Q: A tryptophan sits in a loop at this site on peptide-methionine (R)-S-oxide reductase from Rhabditida, with arginines and methionines nearby.

The target sequence is: MSRLIGLLKSASRSMAASSRGKSAMDSLGKQDPKQVTSEEWKKVLTPLEYSVAREGGTERPFSGKFDKHFESGLYVCRCCGAQLFKSDAKFKSGCGWPAFSKSVDNDLNIVRLKDTSMGMERVEVRCKQCNAHLGHVFDDGPKETGERYCINSCSIDFEK

The starting minibinder, 66 residues long, is: QRTFTQEELLEAFERARRTGNPELVRMGEKLEQYYHEVSPGRPEEFEPNRAFRRAFNLLRRLLREV

Co-folded model of the target and the binder:
């Protein structure tokens, strides 16, 4: 009994990590986002989405469709559908991009990387499943977590 | 120059985009991103770190040549 319960909990966590919403890669017929090539990403992403999510660019501040979006639901990776943020973590930061105080399940689908571009140190966040550039995380967030994820709208999608 | 006004910063970022030069556009976009990320609340004057100041002054110099 306890061994079976342990196997079911492990399988449940594994399924949650692989659970995905709708995304750009759906039309490619592939299951593993890590198998999608740059050429294939170009076919299913707009030029801006590709520039930001695949090449590490950024959308203009205050321009993204989720900047002032506060509906109840789930934000997923635009590229691969990985679950990234819940709406209850979204807050108004005034920085010009969607801001979140925490991620789904403590970075379940997020990796953090040191970013020293132009000599300015920041912490980049990427989708763990497809390596999409999402944005950066800062330590000046709301007191509950102290963190602020500053995320490009074009790197995410929204599901009710 | 120890501080920059928001107007000086935004004007330079917009000029960089208008050049159409890939290197100037990228440079302006990175600086604009950093500025907005670290200065929410839009202070009247922005006091950057040394790296930002050097990069922004370089951008402005290059924009005068275009």
């Amino acid at each position: 009994m306890s061994r079976l319960i342990g196997l079911l909990k492990s399988a449940s966590r594994s399924m949650a990590a692989s659970s995905r919403g709708k995304s750009a890669m759906d039309s490619l017929g592939k299951q593993d986002p890590k198998q999608v090539t740059s050429e294939e990403w170009k076919k299913v992403l707009t030029p801006l989405e590709y520039s930001v999510a695949r090449e590490g660019g950024t959308e203009r501040p205050f321009s993204g469709k989720f900047d002032k979006h506060f509906e109840s639901g789930l934000y997923v990776c635009r590229c691969c559908g990985a679950q990234l943020f819940k709406s209850d973590a979204k807050f108004k930061s005034g920085c010009g991009w969607p801001a979140f105080s925490k991620s789904v399940d403590n970075d379940l689908n997020i990796v953090r990387l040191k970013d020293t571009s132009m000599g300015m140190e920041r912490v980049e966040v990427r989708c763990k499943q497809c390596n999409a550039h999402l944005g950066h995380v800062f330590d000046d967030g709301p007191k509950e977590t102290g963190e602020r994820y500053c995320i490009n709208s074009c790197s995410i999608d929204f599901e009710k | 120059q120890r501080t920059f006004t928001q107007e000086e910063l935004l004007e330079a970022f917009e000029r960089a985009r208008r050049t159409g030069n890939p290197e100037l556009v990228r440079m302006g976009e990175k600086l604009e991103q950093y500025y907005h990320e670290v200065s929410p609340g839009r202070p009247e004057e922005f006091e950057p770190n040394r790296a930002f100041r050097r990069a922004f002054n370089l951008l402005r110099r290059l924009l005068r040549e275009v």

How are its mutants judged?

A: Nothing is measured in a lab: the structures are computed, and so is each effect. Every mutant is made from the incumbent, the best design so far, and compared with it.

Q: What does Q33R/Y34R/E37D do in the binder's second helix?

A: It brings a large predicted loss. In the starting design, Q33 lies against target T58 and W97, Y34 rests on target M120 and R122, and E37 forms a salt bridge with that arginine. The mutant cannot be placed reliably. New arginines near R122 may be repelled, but no single edit can be blamed.

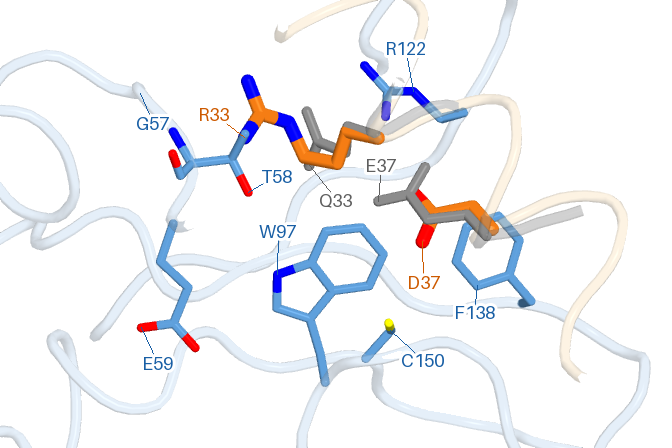
E37D and Q33R are overlaid on the earlier pose near target T58, W97 and R122, with old side chains gray, new ones orange and target residues blue. Only one of the repeated predictions is pictured each time, with dashes for its possible hydrogen bonds; the description keeps to bonds found in a majority of the models.

Q: And E32Y, on the same helix?

A: It is predicted to bind more weakly. Binder E32 leans on target P61. An aromatic ring can stack well on proline, but this mutant has no dependable pose to show what goes amiss.

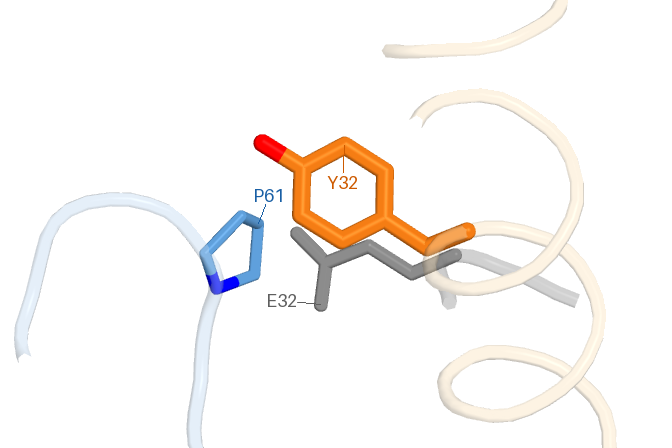
E32Y is shown beside target P61.

Q: How about P40A/R42Q/A51V?

A: The calculation disfavors it. Binder loop residues P40 and R42 graze target S93 to C95 and F62 respectively, while A51, in the third helix, meets target G119. The mutant's placement is uncertain, so the cause stays open.

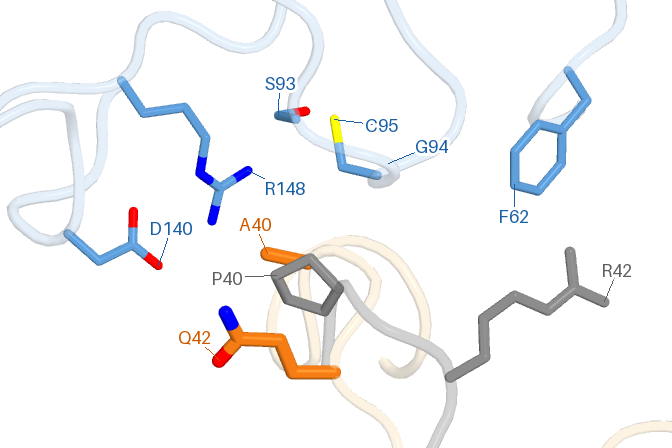
P40A and R42Q appear with target F62, S93, G94 and C95.

Q: What happens with Q33E?

A: It is predicted to bind much more tightly and becomes the incumbent. The side chain still lies against target T58 and W97, but trades its hydrogen bond to H136 for one to T58 and a salt bridge with R122. Glutamate is about the size of glutamine, so pairing with the target's positive charge is the likely benefit.

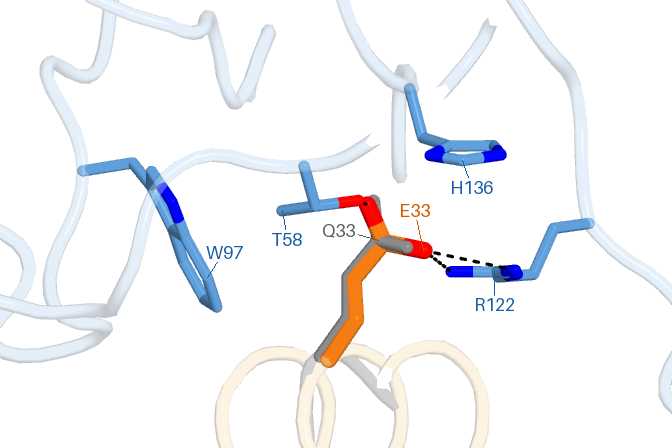
Q33E is shown among target T58, W97, R122 and H136.

Q: What about E33H at that position?

A: The predicted effect is strongly negative, and no trustworthy pose emerges. Histidine lacks the negative charge that pairs with target R122, and its ring may fit poorly beside W97.

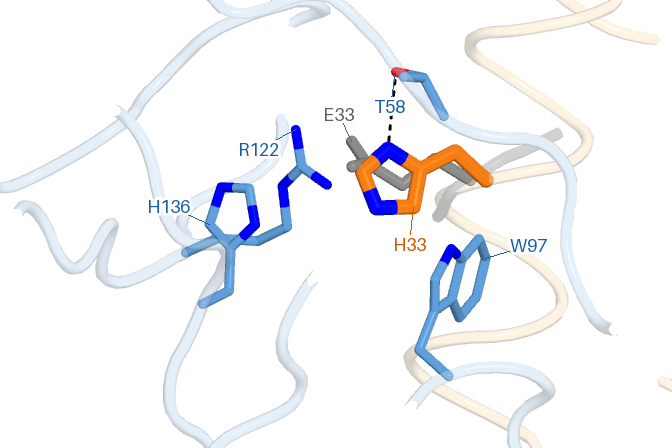
E33H is drawn with target T58, W97, R122 and H136.

Q: And E33D?

A: It is predicted to bind far worse, again without a settled pose. Aspartate keeps the charge but is a carbon shorter, which suggests that the acid also needs enough length to reach target R122.

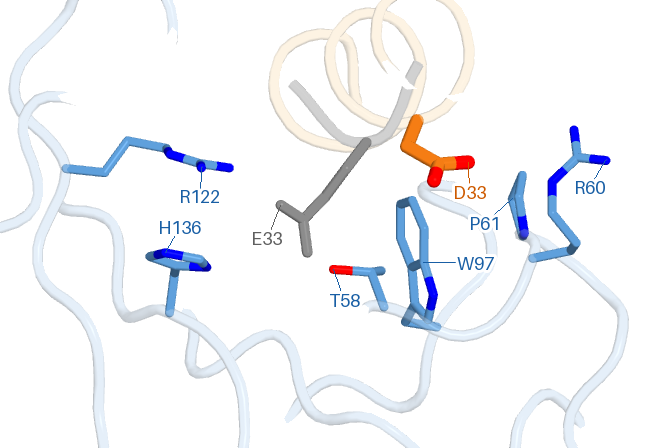
E33D appears near target T58, W97 and R122.

Q: How does Y34F fare next door?

A: It gives a predicted loss. Phenylalanine rests on target M120 and R122 just as tyrosine does, so the contacts do not explain the preference for the hydroxyl.

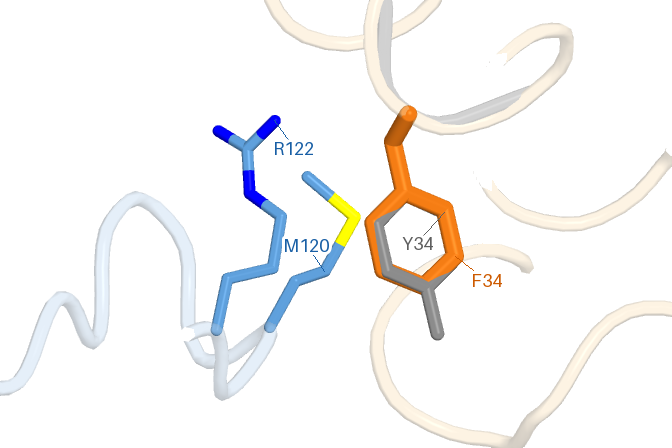
Y34F is shown against target M120 and R122.

Q: What does V38T do, further along the helix?

A: Predicted binding is essentially unchanged, and the incumbent stays. Valine and the similarly shaped threonine both only brush target F138, perhaps too lightly for the added polarity to matter.

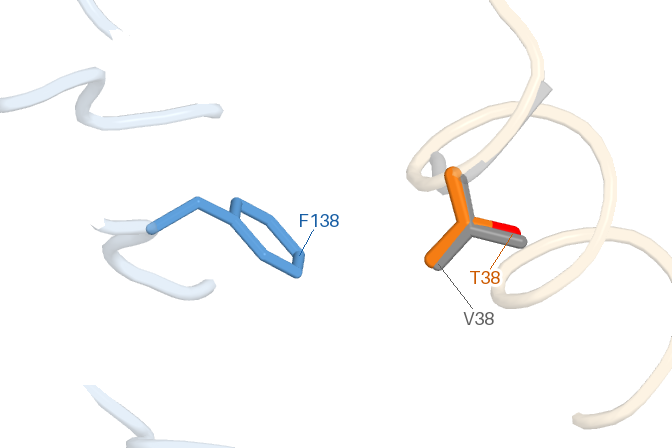
V38T is drawn beside target F138.

Q: And Y34L?

A: It is strongly disfavored by the calculation, which cannot place it with confidence. Leucine fares worse than phenylalanine here, so a flat aromatic ring probably suits target M120 and R122 better than a branched hydrophobic group does.

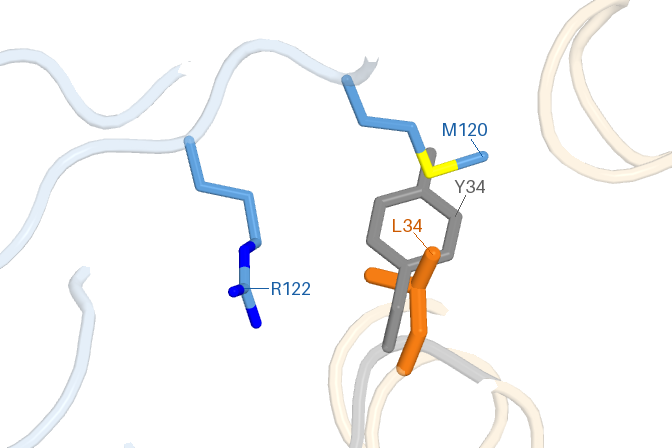
Y34L appears with target M120 and R122.

Q: What comes of R17K/E33Q/Y34D?

A: A large predicted loss, with no reliable pose. R17K, in the first helix, keeps a positive charge at a position near target R60. E33Q removes the acid that pairs with target R122, and Y34D removes the ring lying on M120. Either removal could hurt, judging by earlier mutants, but their shares cannot be separated.

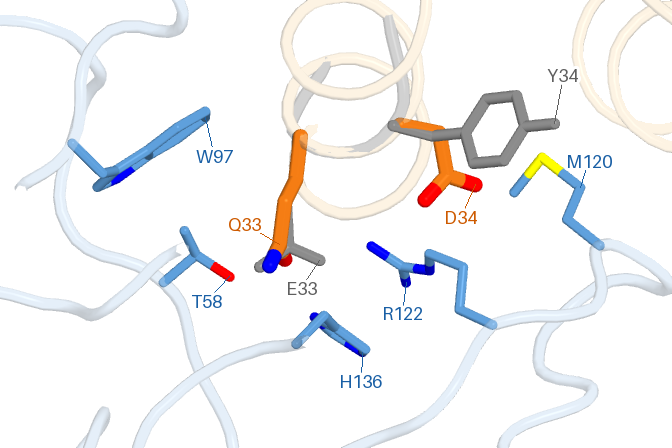
E33Q and Y34D are overlaid on the earlier pose near target T58, W97, M120 and R122.

Q: How about Y34F/E37N/V38L?

A: It is predicted to bind much more weakly. Binder F34 keeps the ring's contacts, while L38 loses steady touch with the target. The shorter N37 retains target F138 and the backbone hydrogen bond with R148, but gives up W97 and H136, and a hydrogen bond replaces the salt bridge to R122.

Elsewhere, binder G41 gains a backbone hydrogen bond with target G94, and binder A51 leaves target G119. Y34F is already disfavored alone, and the shorter reach at 37 may add to the cost.

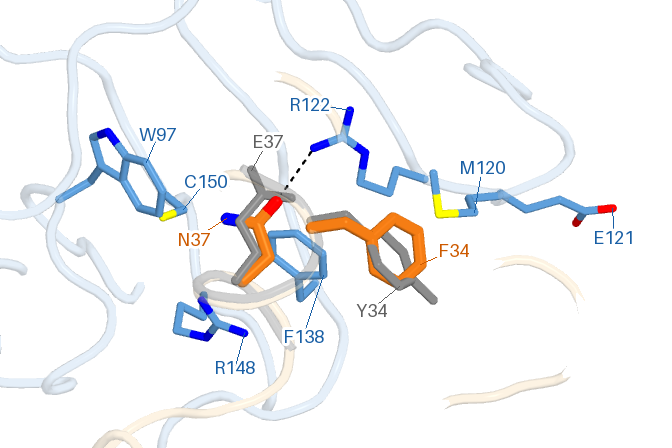
E37N and Y34F are shown with target W97, M120, R122 and F138.

Q: What does R17E/H36Y/A51G do?

A: It gives a predicted gain, and all three edits join E33 in the incumbent. Binder E17 forms a salt bridge with target R60, where like charges previously faced each other. Y36 keeps histidine's contacts with target P61 and W97 and extends to F62. G51 only skims target M118 to M120, where alanine sat against G119 and M120.

Other contacts shift too: binder E32 pairs with target R60, P40 meets target R148, G41 bonds backbone to backbone with target G94, and R42 leaves target F62. Relieved repulsion and broader aromatic packing are both plausible causes, but neither is isolated.

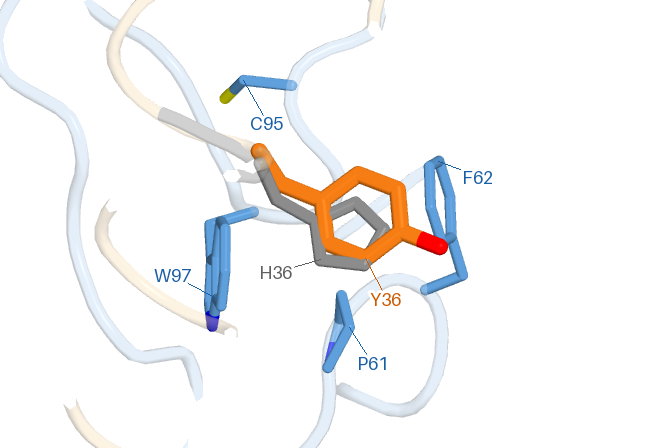
H36Y is drawn with target P61, F62, C95 and W97.

Q: And E37Q?

A: It is predicted to bind better and is carried forward. Glutamine hydrogen-bonds to target R122 in place of the salt bridge, keeps the links to W97, F138, H136 and R148, and adds packing against H136 and C150. With binder E33 already pairing with that arginine, a neutral side chain of the same length may be easier to bury.

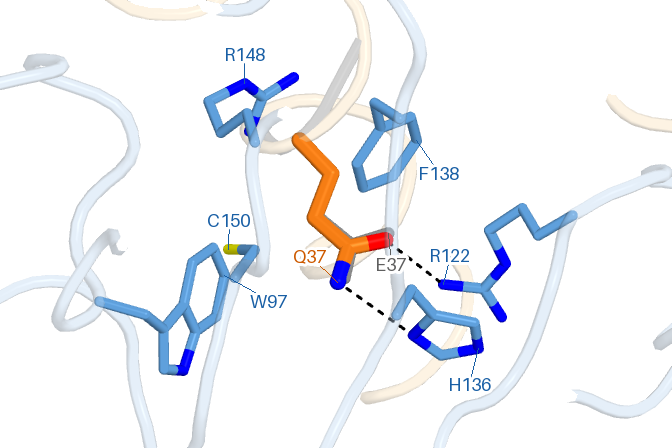
E37Q appears among target W97, R122, H136, F138, R148 and C150.

Q: What does E33D do in this background?

A: It causes a large predicted loss. Aspartate still touches target T58, but loses the hydrogen bond to it, the packing on W97 and the salt bridge with R122. Binder K30 also loses its hydrogen bond to the backbone of target G56 and no longer sits near R122, while binder Q37 loses its bond to target H136. Shortening this side chain appears to loosen its neighbors as well.

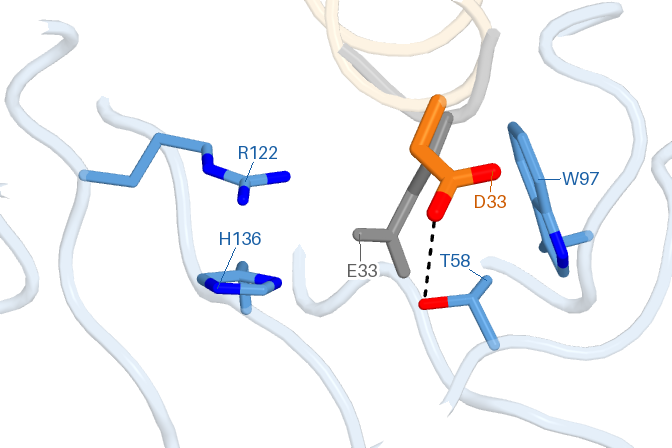
E33D is shown with target T58, W97, R122 and H136.

Q: How about L58R, in the third helix?

A: The predicted effect is neutral, so the incumbent stands. Neither side chain makes lasting contact with the target, which probably explains the indifference.

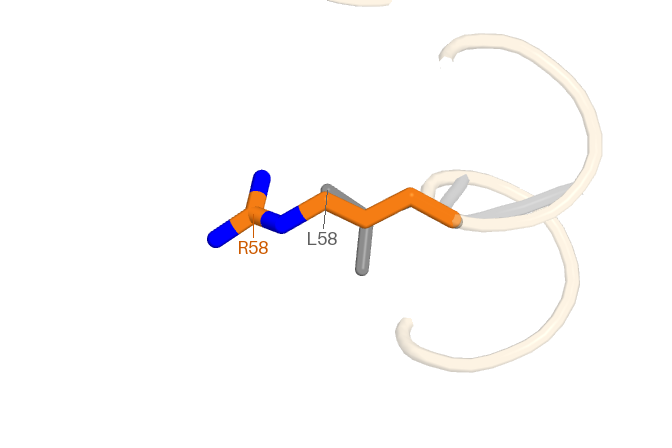
L58R is shown with no target residue close enough to draw.

Q: And E32D?

A: It is predicted to bind far more weakly. Binder E32 sits against target P61, whereas aspartate only grazes P61 and W97. The extra carbon may supply useful packing, though so small a change in contacts hardly accounts for the size of the loss.

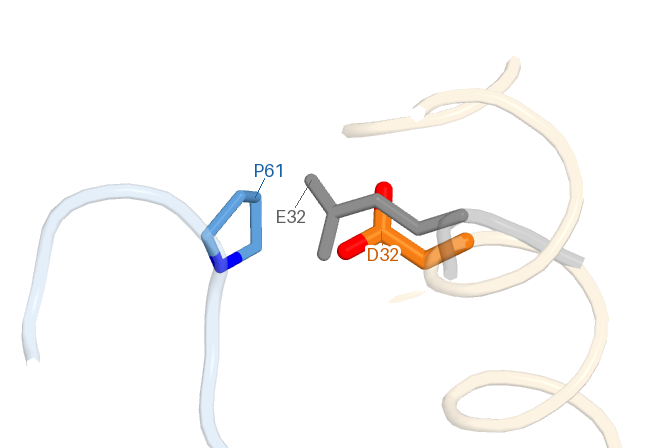
E32D is drawn beside target P61.

Q: Which design is best overall?

A: The one carrying R17E/Q33E/H36Y/E37Q/A51G. It is predicted to bind much more tightly than the start, and its interface is modelled with confidence.

Its sequence is: QRTFTQEELLEAFERAERTGNPELVRMGEKLEEYYYQVSPGRPEEFEPNRGFRRAFNLLRRLLREV

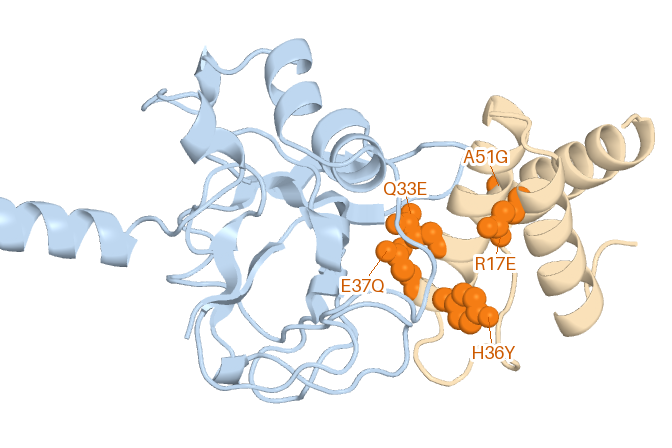
The whole final complex shows the target in pale blue and the binder in pale orange, with side chains that differ from the start as orange spheres.

Q: What does this target want from a binder?

A: The predictions favor an interface carried by the binder's second helix, lying across target W97 and R122. The clearest preference is for glutamate at binder position 33, with both the charge and the length to pair with that arginine. Glutamine is favored at 37, tyrosine at 34 against target M120 and R122, and glutamate at 32 against target P61.

Binder Y36, E17 and G51 are favored only as a group, and the salt bridges to target R60 are not among the final contacts. Binder M27, L31, F52 and A55 cover the target's M118 and M120 patch, though no edit tests them. Positions 38 and 58 tolerate threonine and arginine respectively.

The predictions argue against shortening the acids at 32 or 33, putting tyrosine at 32 or histidine at 33, and replacing Y34, especially with a non-aromatic residue. Shorter side chains at 37 also look unfavorable, although they appear only alongside other edits.